Scientist: How does a small protein grip a site made mostly of loops, where acidic side chains and exposed backbone lie among hydrophobic patches? The target is a DUF3828 domain-containing protein from Brevundimonas: MRKGVMSLVGAALVGLALGACDSQLAEGDVPAAATASAEAEGAEAFVRELYAAYHDDPNIQSGRTDAVWSARTKALWDENFEAAEGVGYLGFDPICACQDWLKLSVTELVVTPTGADSADAAVAFVNGEPPQTVRQTLKLVREDGQWAVDDIVWGAGHVQAGQPNMVEGLVASTAEIKAMPQNGG

The starting design is a 63-residue minibinder: MRRRRRRTDYNRELRETLERLLKKYPDHPEVVELIRQILRLMDKKPPTEQMAKLRKLLRRARR

Here is the predicted structure of the unmutated complex.
């Protein structure tokens, strides 16, 4: 019984004279609900397009310098890359959880809005022959009207299962590198 | 034919980085040896432990 939204539309209007139409509480709710649905659809389309790069077109994926990352995550990854002389924390492409791919495809995708400009995308995909299933949750943000991946929570079947999220891992790795003794002359 | 696996952009970037490091640190045998080990392993599995060890060696080699 989540929501008795239904009656809205018709009934309300009767109680308080001018308030019925102007209190359009139902009208306000309808635009908000329509906006949330449109945001979830946009986030879902973004994720499906992100994984479509691993289909028939072989060469462009979500590398470190691509625009698919949020500004803060790109900065954290760039900092880690520079501190590590390019031998960074992530030993794999975090979108596909892989060094290579074959017949990669999404098998489940559930997008849950978490704010006006944020959503969580729980994704399952298969890769390889025989197919191996990997699950992860992409934490999405919208910046300047464009969706981007802000963080990744590693899930079942992932080489990083049980480890800190992508952002936490990048931050910790950079801190560890900077704390190492520097010598050799 | 259609059995060819496709490398990610990340894999290509890491290989280019490792090749560049071989040229930058030719006089550091432990760095060279570990980089070659990583290059042999990375198509089979993420070379996470070897990359962590390499980061330590590089930190010591940097001036």
């Amino acid at each position: 019984m989540r929501k008795g939204v239904m009656s809205l539309v018709g009934a309300a209007l009767v109680g308080l004279a001018l308030g019925a139409c102007d209190s359009q509480l139902a009208e306000g709710d309808v635009p908000a609900a329509a906006t949330a649905s449109a945001e979830a659809e946009g986030a879902e389309a973004f994720v499906r397009e992100l994984y479509a790069a691993y289909h028939d077109d072989p060469n462009i994926q979500s590398g470190r310098t691509d625009a698919v990352w949020s500004a803060r995550t790109k900065a954290l990854w760039d900092e880690n890359f520079e501190a590590a002389e390019g031998v960074g924390y992530l030993g794999f492409d975090p979108i596909c959880a892989c060094q290579d791919w074959l017949k990669l495809s999404v098998t489940e995708l559930v997008v849950t809005p978490t704010g006006a400009d944020s959503a969580d995308a729980a994704v399952a995909f298969v890769n390889g022959e025989p197919p191996q299933t990997v699950r992860q949750t992409l934490k999405l943000v919208r910046e300047d009207g464009q969706w981007a991946v802000d963080d990744i929570v590693w899930g079942a079947g992932h080489v990083q299962a049980g480890q800190p999220n992508m952002v936490e891992g990048l931050v910790a790795s950079t801190a560890e590198i900077k704390a190492m003794p520097q010598n050799g002359g | 034919m259609r059995r060819r696996r496709r490398r990610t952009d990340y894999n290509r970037e890491l290989r280019e980085t490792l090749e560049r490091l071989l040229k930058k640190y030719p006089d550091h045998p432990e760095v060279v040896e570990l980089i070659r080990q990583i290059l042999r392993l990375m198509d089979k599995k993420p070379p996470t432990e070897q990359m962590a060890k390499l980061r330590k060696l590089l930190r010591r080699a940097r001036r």

Colleague: It has to match charges, satisfy hydrogen bonds and cover those patches at once. All structures and binding outcomes here are computed, not measured. Each trial is compared with the template, the best design so far. Swapped residues are the binder's, and the residues they touch are the target's.

Scientist: Take Arg5→Tyr + Arg59→Ala. Arg5, in the opening loop, lies against Leu102 and forms a salt bridge with Asp100. Arg59, in helix 3, touches Met180 and Gln182. Is the interaction likely to be reinforced?

Colleague: Yes, likely reinforced, and this becomes the template. Tyr5 covers the target's Asp100, Trp101, Leu102 and Gly128 and hydrogen-bonds to Glu129's backbone, while Ala59 keeps Met180. The binder's Arg2 now pairs with Asp100, and its Arg4 with Glu129. The ring's broad contact may help, though the swaps share the credit.

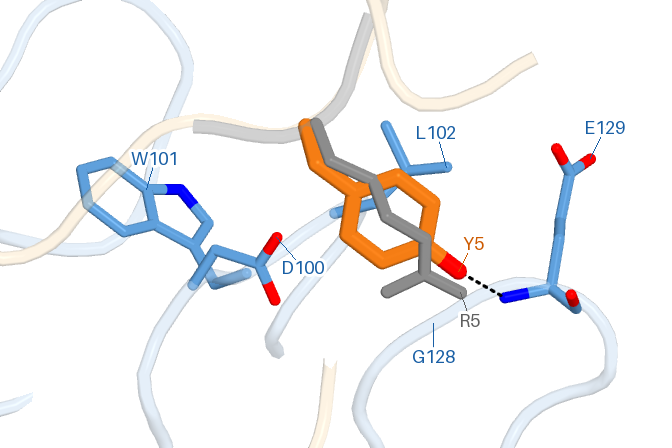
Arg5→Tyr near Asp100, Trp101, Leu102 and Glu129, with the old side chain gray, the new one orange and target residues blue. Only one of the repeated predictions is pictured each time, with dashes for its possible hydrogen bonds; the text goes by what most predictions agree on, which may be fewer bonds.

Scientist: Arg6 rests on Trp101 with a backbone-to-backbone hydrogen bond, and Arg62 pairs with Glu85. Does Arg6→Lys + Arg62→Lys weaken the interaction?

Colleague: No, it is predicted to be essentially unaffected, so the template stays. Lys6 keeps the Trp101 contact and bond, presumably because that bond needs only backbone. Lys62 still touches Glu85 but loses the salt bridge, which seems dispensable.

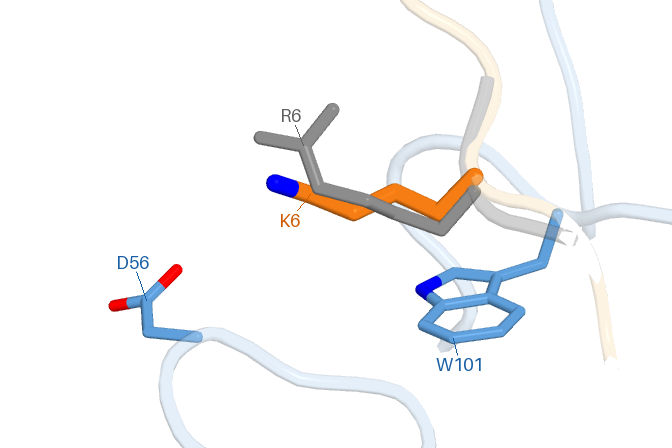
Arg6→Lys beside the target's Asp56 and Trp101.

Scientist: Pro46, in a loop, sits against Phe92 and Val159. Arg55, in helix 3, touches Val87 and Ile177 and hydrogen-bonds to the backbone of Val87 and Gly88. Does Pro46→Met + Arg55→Lys improve affinity?

Colleague: No, predicted affinity is far poorer, with no reliable binding arrangement. Methionine may loosen the loop, or lysine may fail to replace arginine's branched hydrogen-bond donor.

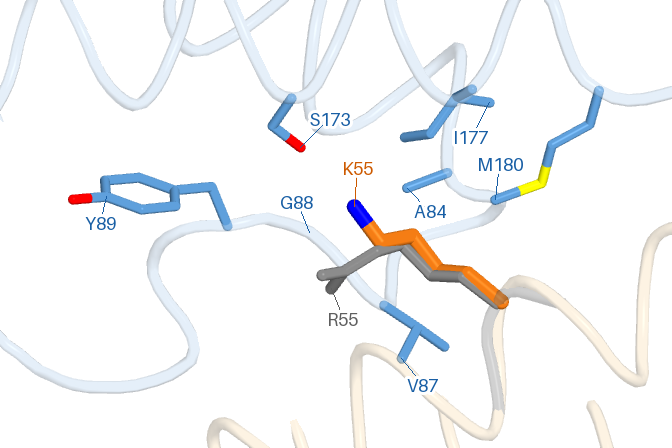
Arg55→Lys laid onto the earlier pose, near Val87, Gly88 and Ile177.

Scientist: Tyr5 covers the patch around Trp101. Tyr10, in helix 1, lies against Trp77, Phe92 and Pro94 and bonds to the backbone of Gly63 and Arg64. Is Tyr5→His + Tyr10→Arg likely to reinforce binding?

Colleague: No, it likely undermines it severely, and the binder's placement becomes uncertain. Histidine offers a smaller ring, and arginine would bring charge into a largely hydrophobic patch. Either could be responsible.

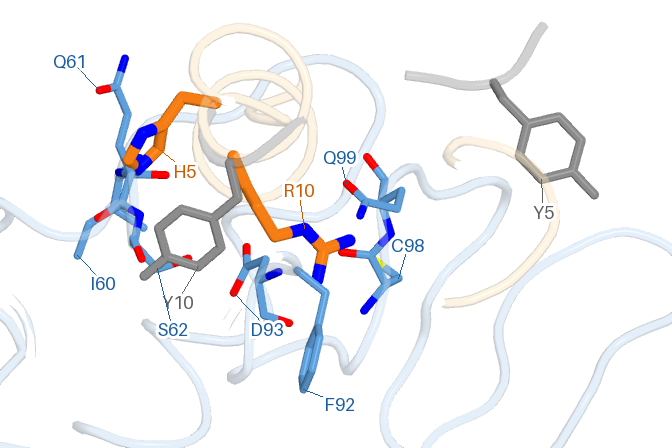
Tyr10→Arg and Tyr5→His laid onto the earlier pose, with Phe92, Asp93 and Gln99.

Scientist: Arg4 touches Leu102 and pairs with Glu129, while Asp43, in a loop, only grazes Gln99 and Asp100. Does Arg4→Phe + Asp43→Tyr weaken the interaction?

Colleague: Yes, the predicted weakening is large. Phe4 finds no lasting partner, Tyr43 merely brushes Asp100, and the binder's Met51 leaves the target's Gly91. The rings seem to add bulk without useful packing.

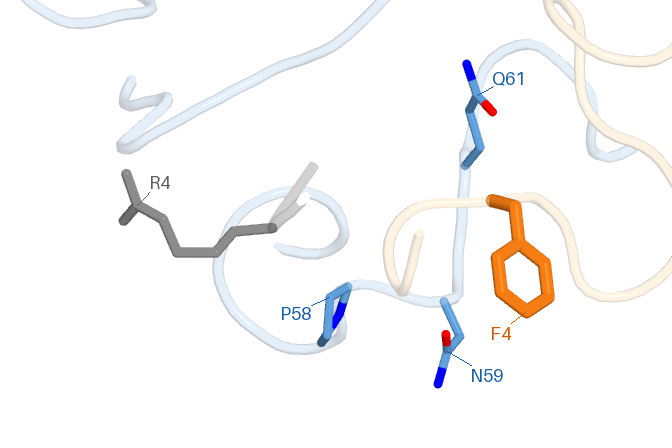
Arg4→Phe, with the old binder laid onto the new pose, near Pro58, Asn59 and Gln61.

Scientist: Tyr5 bonds to Glu129's backbone, and Lys45, in a loop, hardly reaches Gln99. Does Tyr5→Phe + Lys45→Phe give better affinity?

Colleague: No, expected affinity is far poorer, and no dependable pose emerges. Phenylalanine lacks the hydroxyl for that bond, which may matter, but Phe45 could equally disturb its own loop.

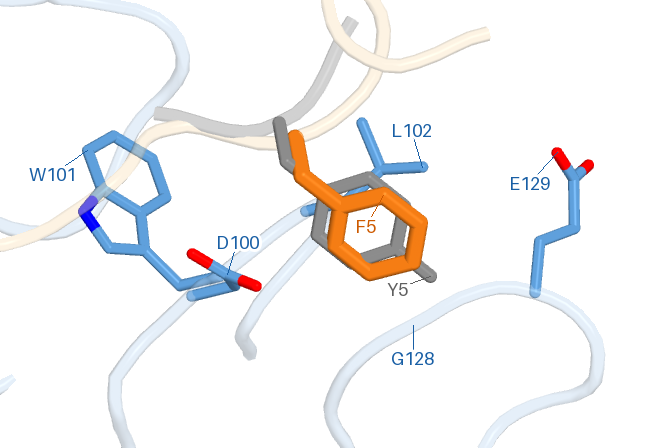
Tyr5→Phe near Trp101, Leu102 and Glu129.

Scientist: Arg20, in helix 1, bonds to the backbone of Glu85, and Arg55 to that of Val87 and Gly88. Is Arg20→Gln + Arg55→Leu likely to reinforce the interaction?

Colleague: No, it is likely undermined badly, with the binder's position left unresolved. Leucine's side chain cannot hydrogen-bond, and glutamine is shorter than arginine, so the hold on this target loop may fail at either position.

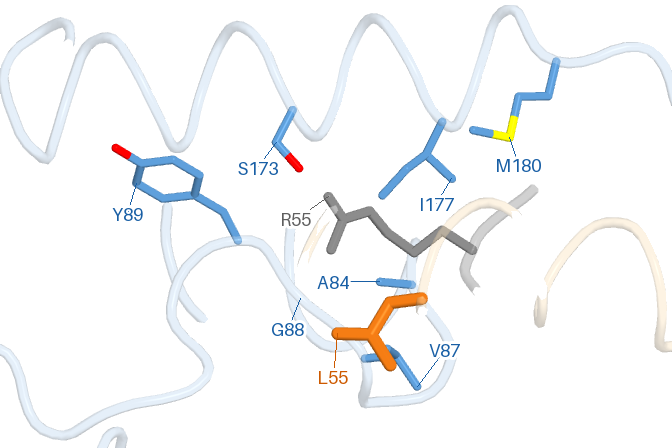
Arg55→Leu laid onto the earlier pose, near Val87, Gly88 and Ile177.

Scientist: Arg4 contacts Leu102 and Glu129, and Met42, in a loop, skims Gln99. Does Arg4→Gly + Met42→Asp weaken the interaction?

Colleague: No, the modelled interaction tightens, and this becomes the template. Gly4 just brushes Leu102, and Asp42 brushes Asp100. The binder's Asp43 settles against the target's Gln99 and Asp100, and its Arg63 reaches Pro181, though its Thr8 loses packing on Gln99. Perhaps the loops seat better, but the contacts don't clearly explain the gain. Arg4's salt bridge appears expendable.

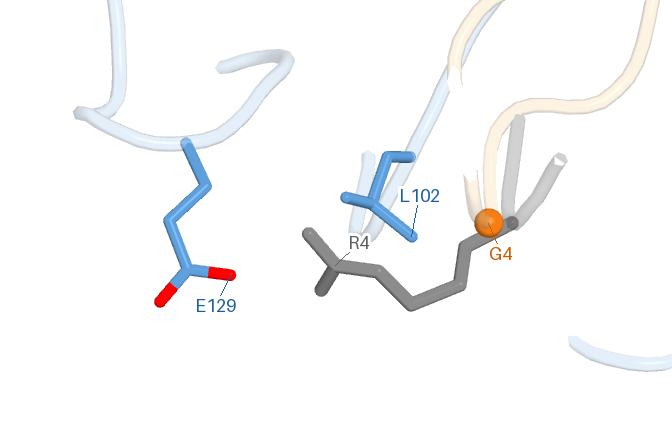
Arg4→Gly beside Leu102 and Glu129.

Scientist: Arg7 lightly touches Gln99 and Asp100, and Asp9, in helix 1, grazes Ser62 and Gly63. Does Arg7→Pro + Asp9→Lys improve affinity?

Colleague: No, predicted affinity is about equal, and the template stands. Pro7 stays peripheral, and Lys9 forms a salt bridge with the target's Asp66. The binder's Asp43 and Arg63 lose their packing on Asp100 and Pro181, so gains and losses may cancel.

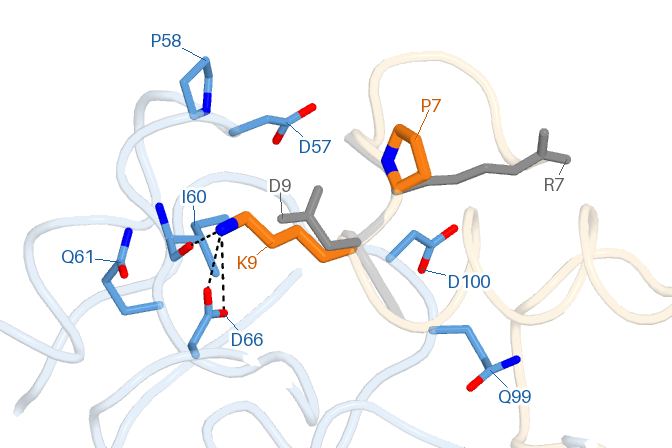
Asp9→Lys and Arg7→Pro with Asp66, Gln99 and Asp100.

Scientist: Asp43 lies against Gln99 and Asp100, despite sharing the latter's charge, and Arg62 pairs with Glu85. Is Asp43→Phe + Arg62→Tyr likely to reinforce binding?

Colleague: No, it is likely to be strongly undermined. The pose shifts: Phe43 keeps Gln99, Tyr62 moves to Pro181 and Gly184, and the binder's Tyr25 and Met51 lose their hold on Glu85 and Val87. Lys62 was tolerated without the salt bridge, so bulk or lost charge at either position is a likelier cause.

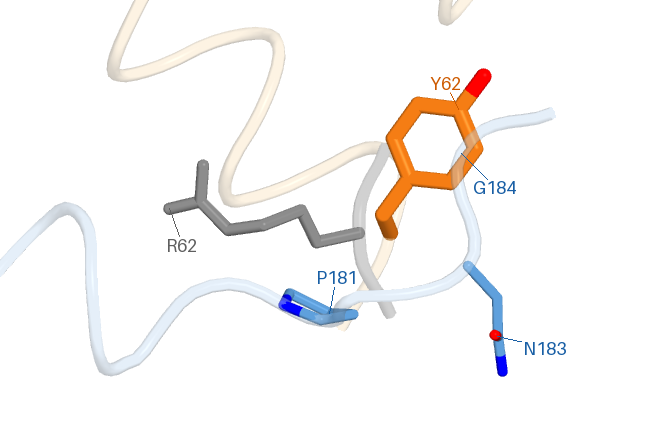
Arg62→Tyr, with the old binder laid onto the new pose, near Pro181, Asn183 and Gly184.

Scientist: Arg55 touches Ala84, Val87 and Ile177 besides making its backbone bonds, and the terminal Arg63 rests on Pro181. Does Arg55→Lys + Arg63→His weaken the interaction?

Colleague: Yes, greatly, by prediction. Lys55 keeps Ile177 and pairs with Glu176, but gives up the bonds to Val87 and Gly88. His63 only grazes Gln182. Each Arg55 replacement has fared badly, always alongside another swap, which suggests that positive charge alone is insufficient there.

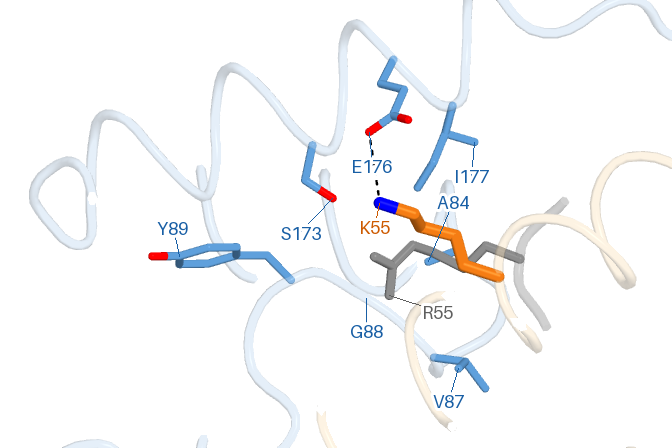
Arg55→Lys near Val87, Gly88, Glu176 and Ile177.

Scientist: Arg6 holds Trp101, and Lys24, in helix 1, pairs with Glu85. Does Arg6→Lys + Lys24→Ser give better affinity?

Colleague: No, predicted affinity is poorer. Lys6 keeps Trp101 and adds Pro58, while Ser24 has no steady partner. Since Lys6 was tolerated on an earlier template, the lost Glu85 salt bridge is the likelier cause.

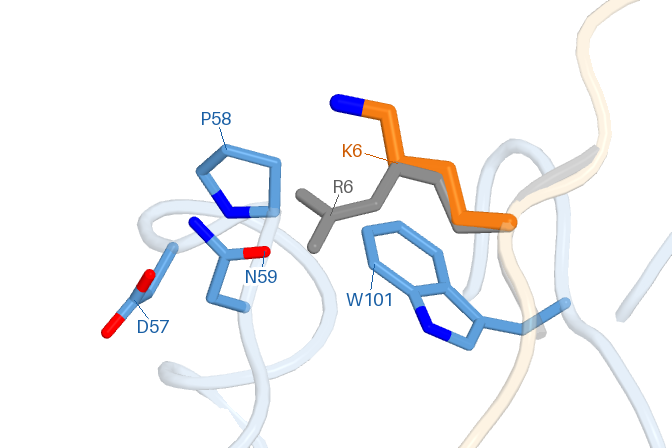
Arg6→Lys near Pro58 and Trp101.

Scientist: Arg7 skims Gln99 and Asp100, and Leu21, in helix 1, skims Glu85 and Val87. Is Arg7→Phe + Leu21→Val likely to reinforce the interaction?

Colleague: No, it likely suffers heavily. Both new residues remain marginal, and the binder's Asp43 and Arg63 slip off Gln99 and Pro181. That hardly explains so large a drop. Valine, which suits helices less well than leucine, might unsettle the binder itself.

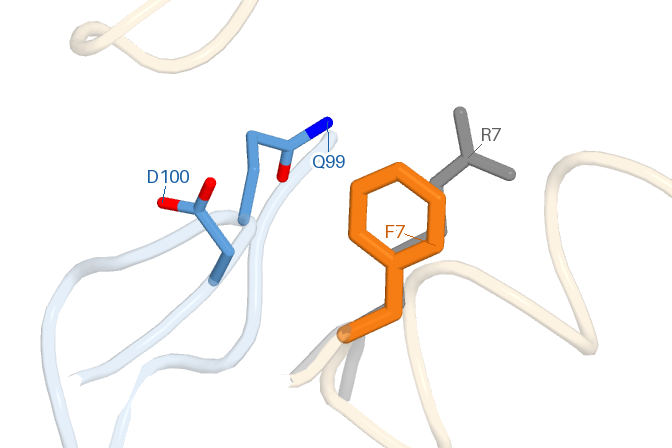
Arg7→Phe beside Gln99 and Asp100.

Scientist: In helix 1, Arg12 has no regular contact, while Glu13 pairs with Arg64 and lies against Phe81. Does Arg12→Ala + Glu13→Asp weaken the interaction?

Colleague: Yes, it is predicted to weaken it. Neither new residue holds on to the target. Aspartate keeps the charge but is a carbon shorter, probably too short for Arg64 and Phe81.

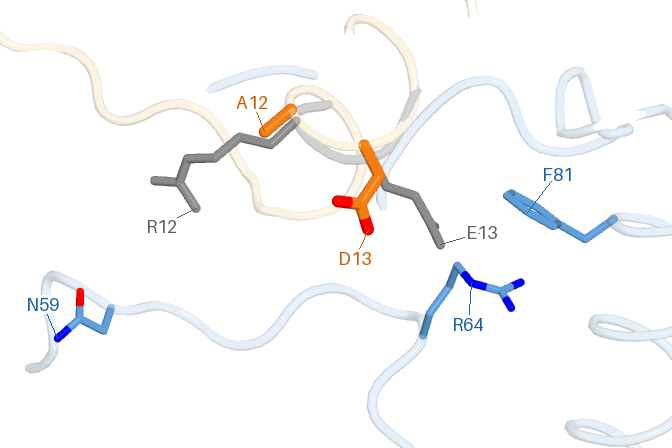
Glu13→Asp and Arg12→Ala with Asn59, Arg64 and Phe81.

Scientist: Arg2 pairs with Asp100, and Leu54, in helix 3, sits against Val87. Does Arg2→Lys + Leu54→Phe improve affinity?

Colleague: No, computed affinity is far poorer. Lys2 loses the salt bridge, and Phe54 still touches only Val87. A new hydrogen bond from the binder's Asn11 to Asp100 doesn't compensate. The lost pairing or crowding by the ring could be the cause.

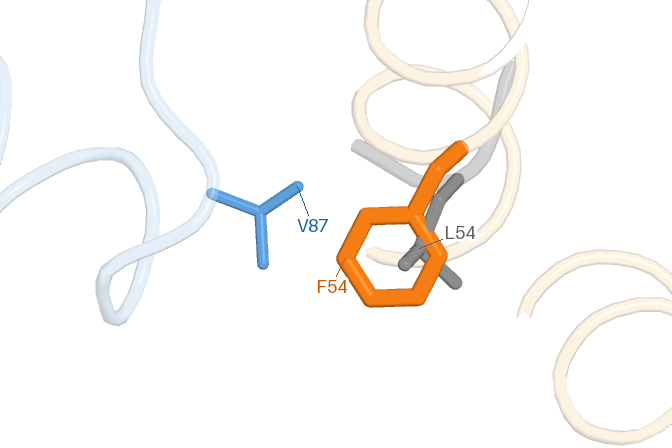
Leu54→Phe beside Val87.

Scientist: Asp9 grazes Ser62 and Gly63, and Asp43 rests against Gln99 and Asp100. Is Asp9→Phe + Asp43→Gly likely to reinforce binding?

Colleague: No, it likely undermines it sharply. Phe9 just brushes Ile60, and Gly43 scarcely reaches its old neighbours. The binder's Arg2 loses Asp100, and its Asn11 loses a bond to Gln99's backbone. Both large and small replacements of Asp43 have accompanied steep drops, so it may help shape its loop, though no trial isolates it.

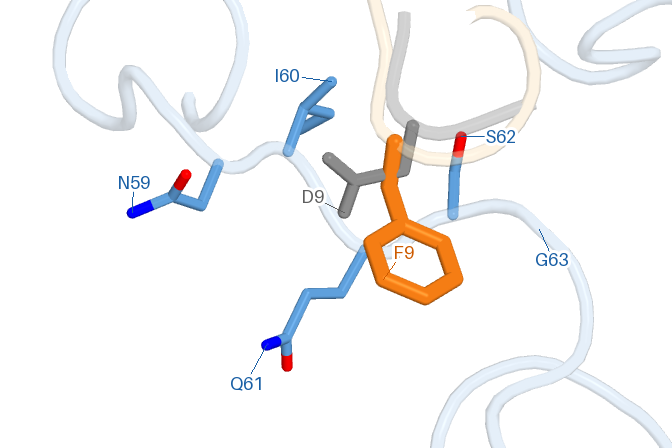
Asp9→Phe near Ile60, Ser62 and Gly63.

Scientist: Tyr10 lies against Trp77, Phe92, Asp93 and Pro94, and Arg63 against Pro181. Does Tyr10→Val + Arg63→Asp weaken the interaction?

Colleague: Yes, the predicted loss is large, and the pose shifts. Val10 keeps Trp77, Phe92 and Asp93 but misses Pro94, and Asp63 makes no stable contact. The binder's Arg2, Tyr25 and Met51 also lose contacts. Valine may underfill the patch, and the reversed charge may suit this acidic site poorly.

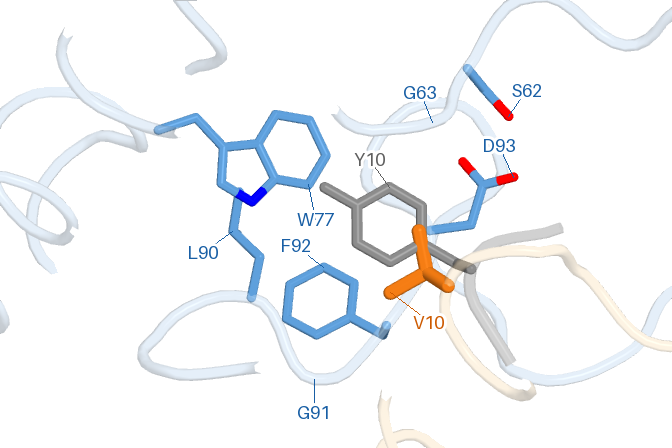
Tyr10→Val near Trp77, Phe92 and Asp93.

Scientist: Which design comes out best, and what does this target want?

Colleague: The one carrying Arg4→Gly + Arg5→Tyr + Met42→Asp + Arg59→Ala, which has a confidently modelled interface and is predicted to bind far better than the start: MRRGYRRTDYNRELRETLERLLKKYPDHPEVVELIRQILRLDDKKPPTEQMAKLRKLLARARR

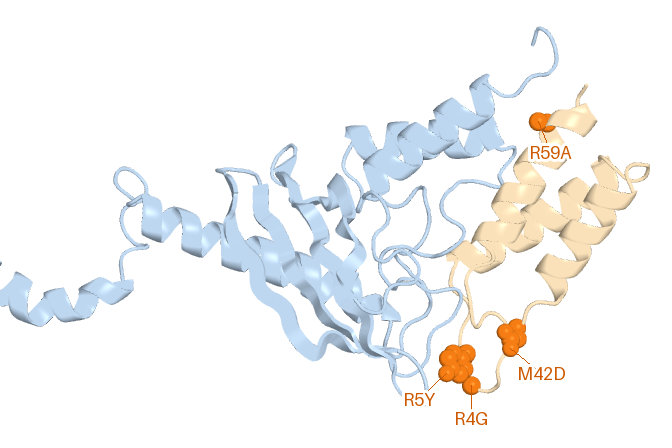
The final complex, target pale blue and binder pale orange, with side chains that differ from the start as orange spheres.

Colleague: The predictions favor tyrosine at binder position 5, over the target's Trp101 and Leu102, and at 10, against Trp77 and Phe92. They favor Arg55 for bonding to the backbone of Val87 and Gly88, with Met51 and Leu54 against Val87 and Pro46 against Phe92. Binder residues 6, 8 and 11 hydrogen-bond to the target's backbone at Trp101 and Gln99. Charged side chains need enough reach: the binder's Arg2 to Asp100, Glu13 to Arg64 and Lys24 to Glu85.

Positions 6, 9 and 62 tolerate lysine, and small residues suit 4 and 59. The predictions argue against replacing Asp43 or Arg55, shrinking the tyrosines at 5 and 10, or adding aromatic rings at the interface's edge. Because every swap came paired, these preferences remain inferences.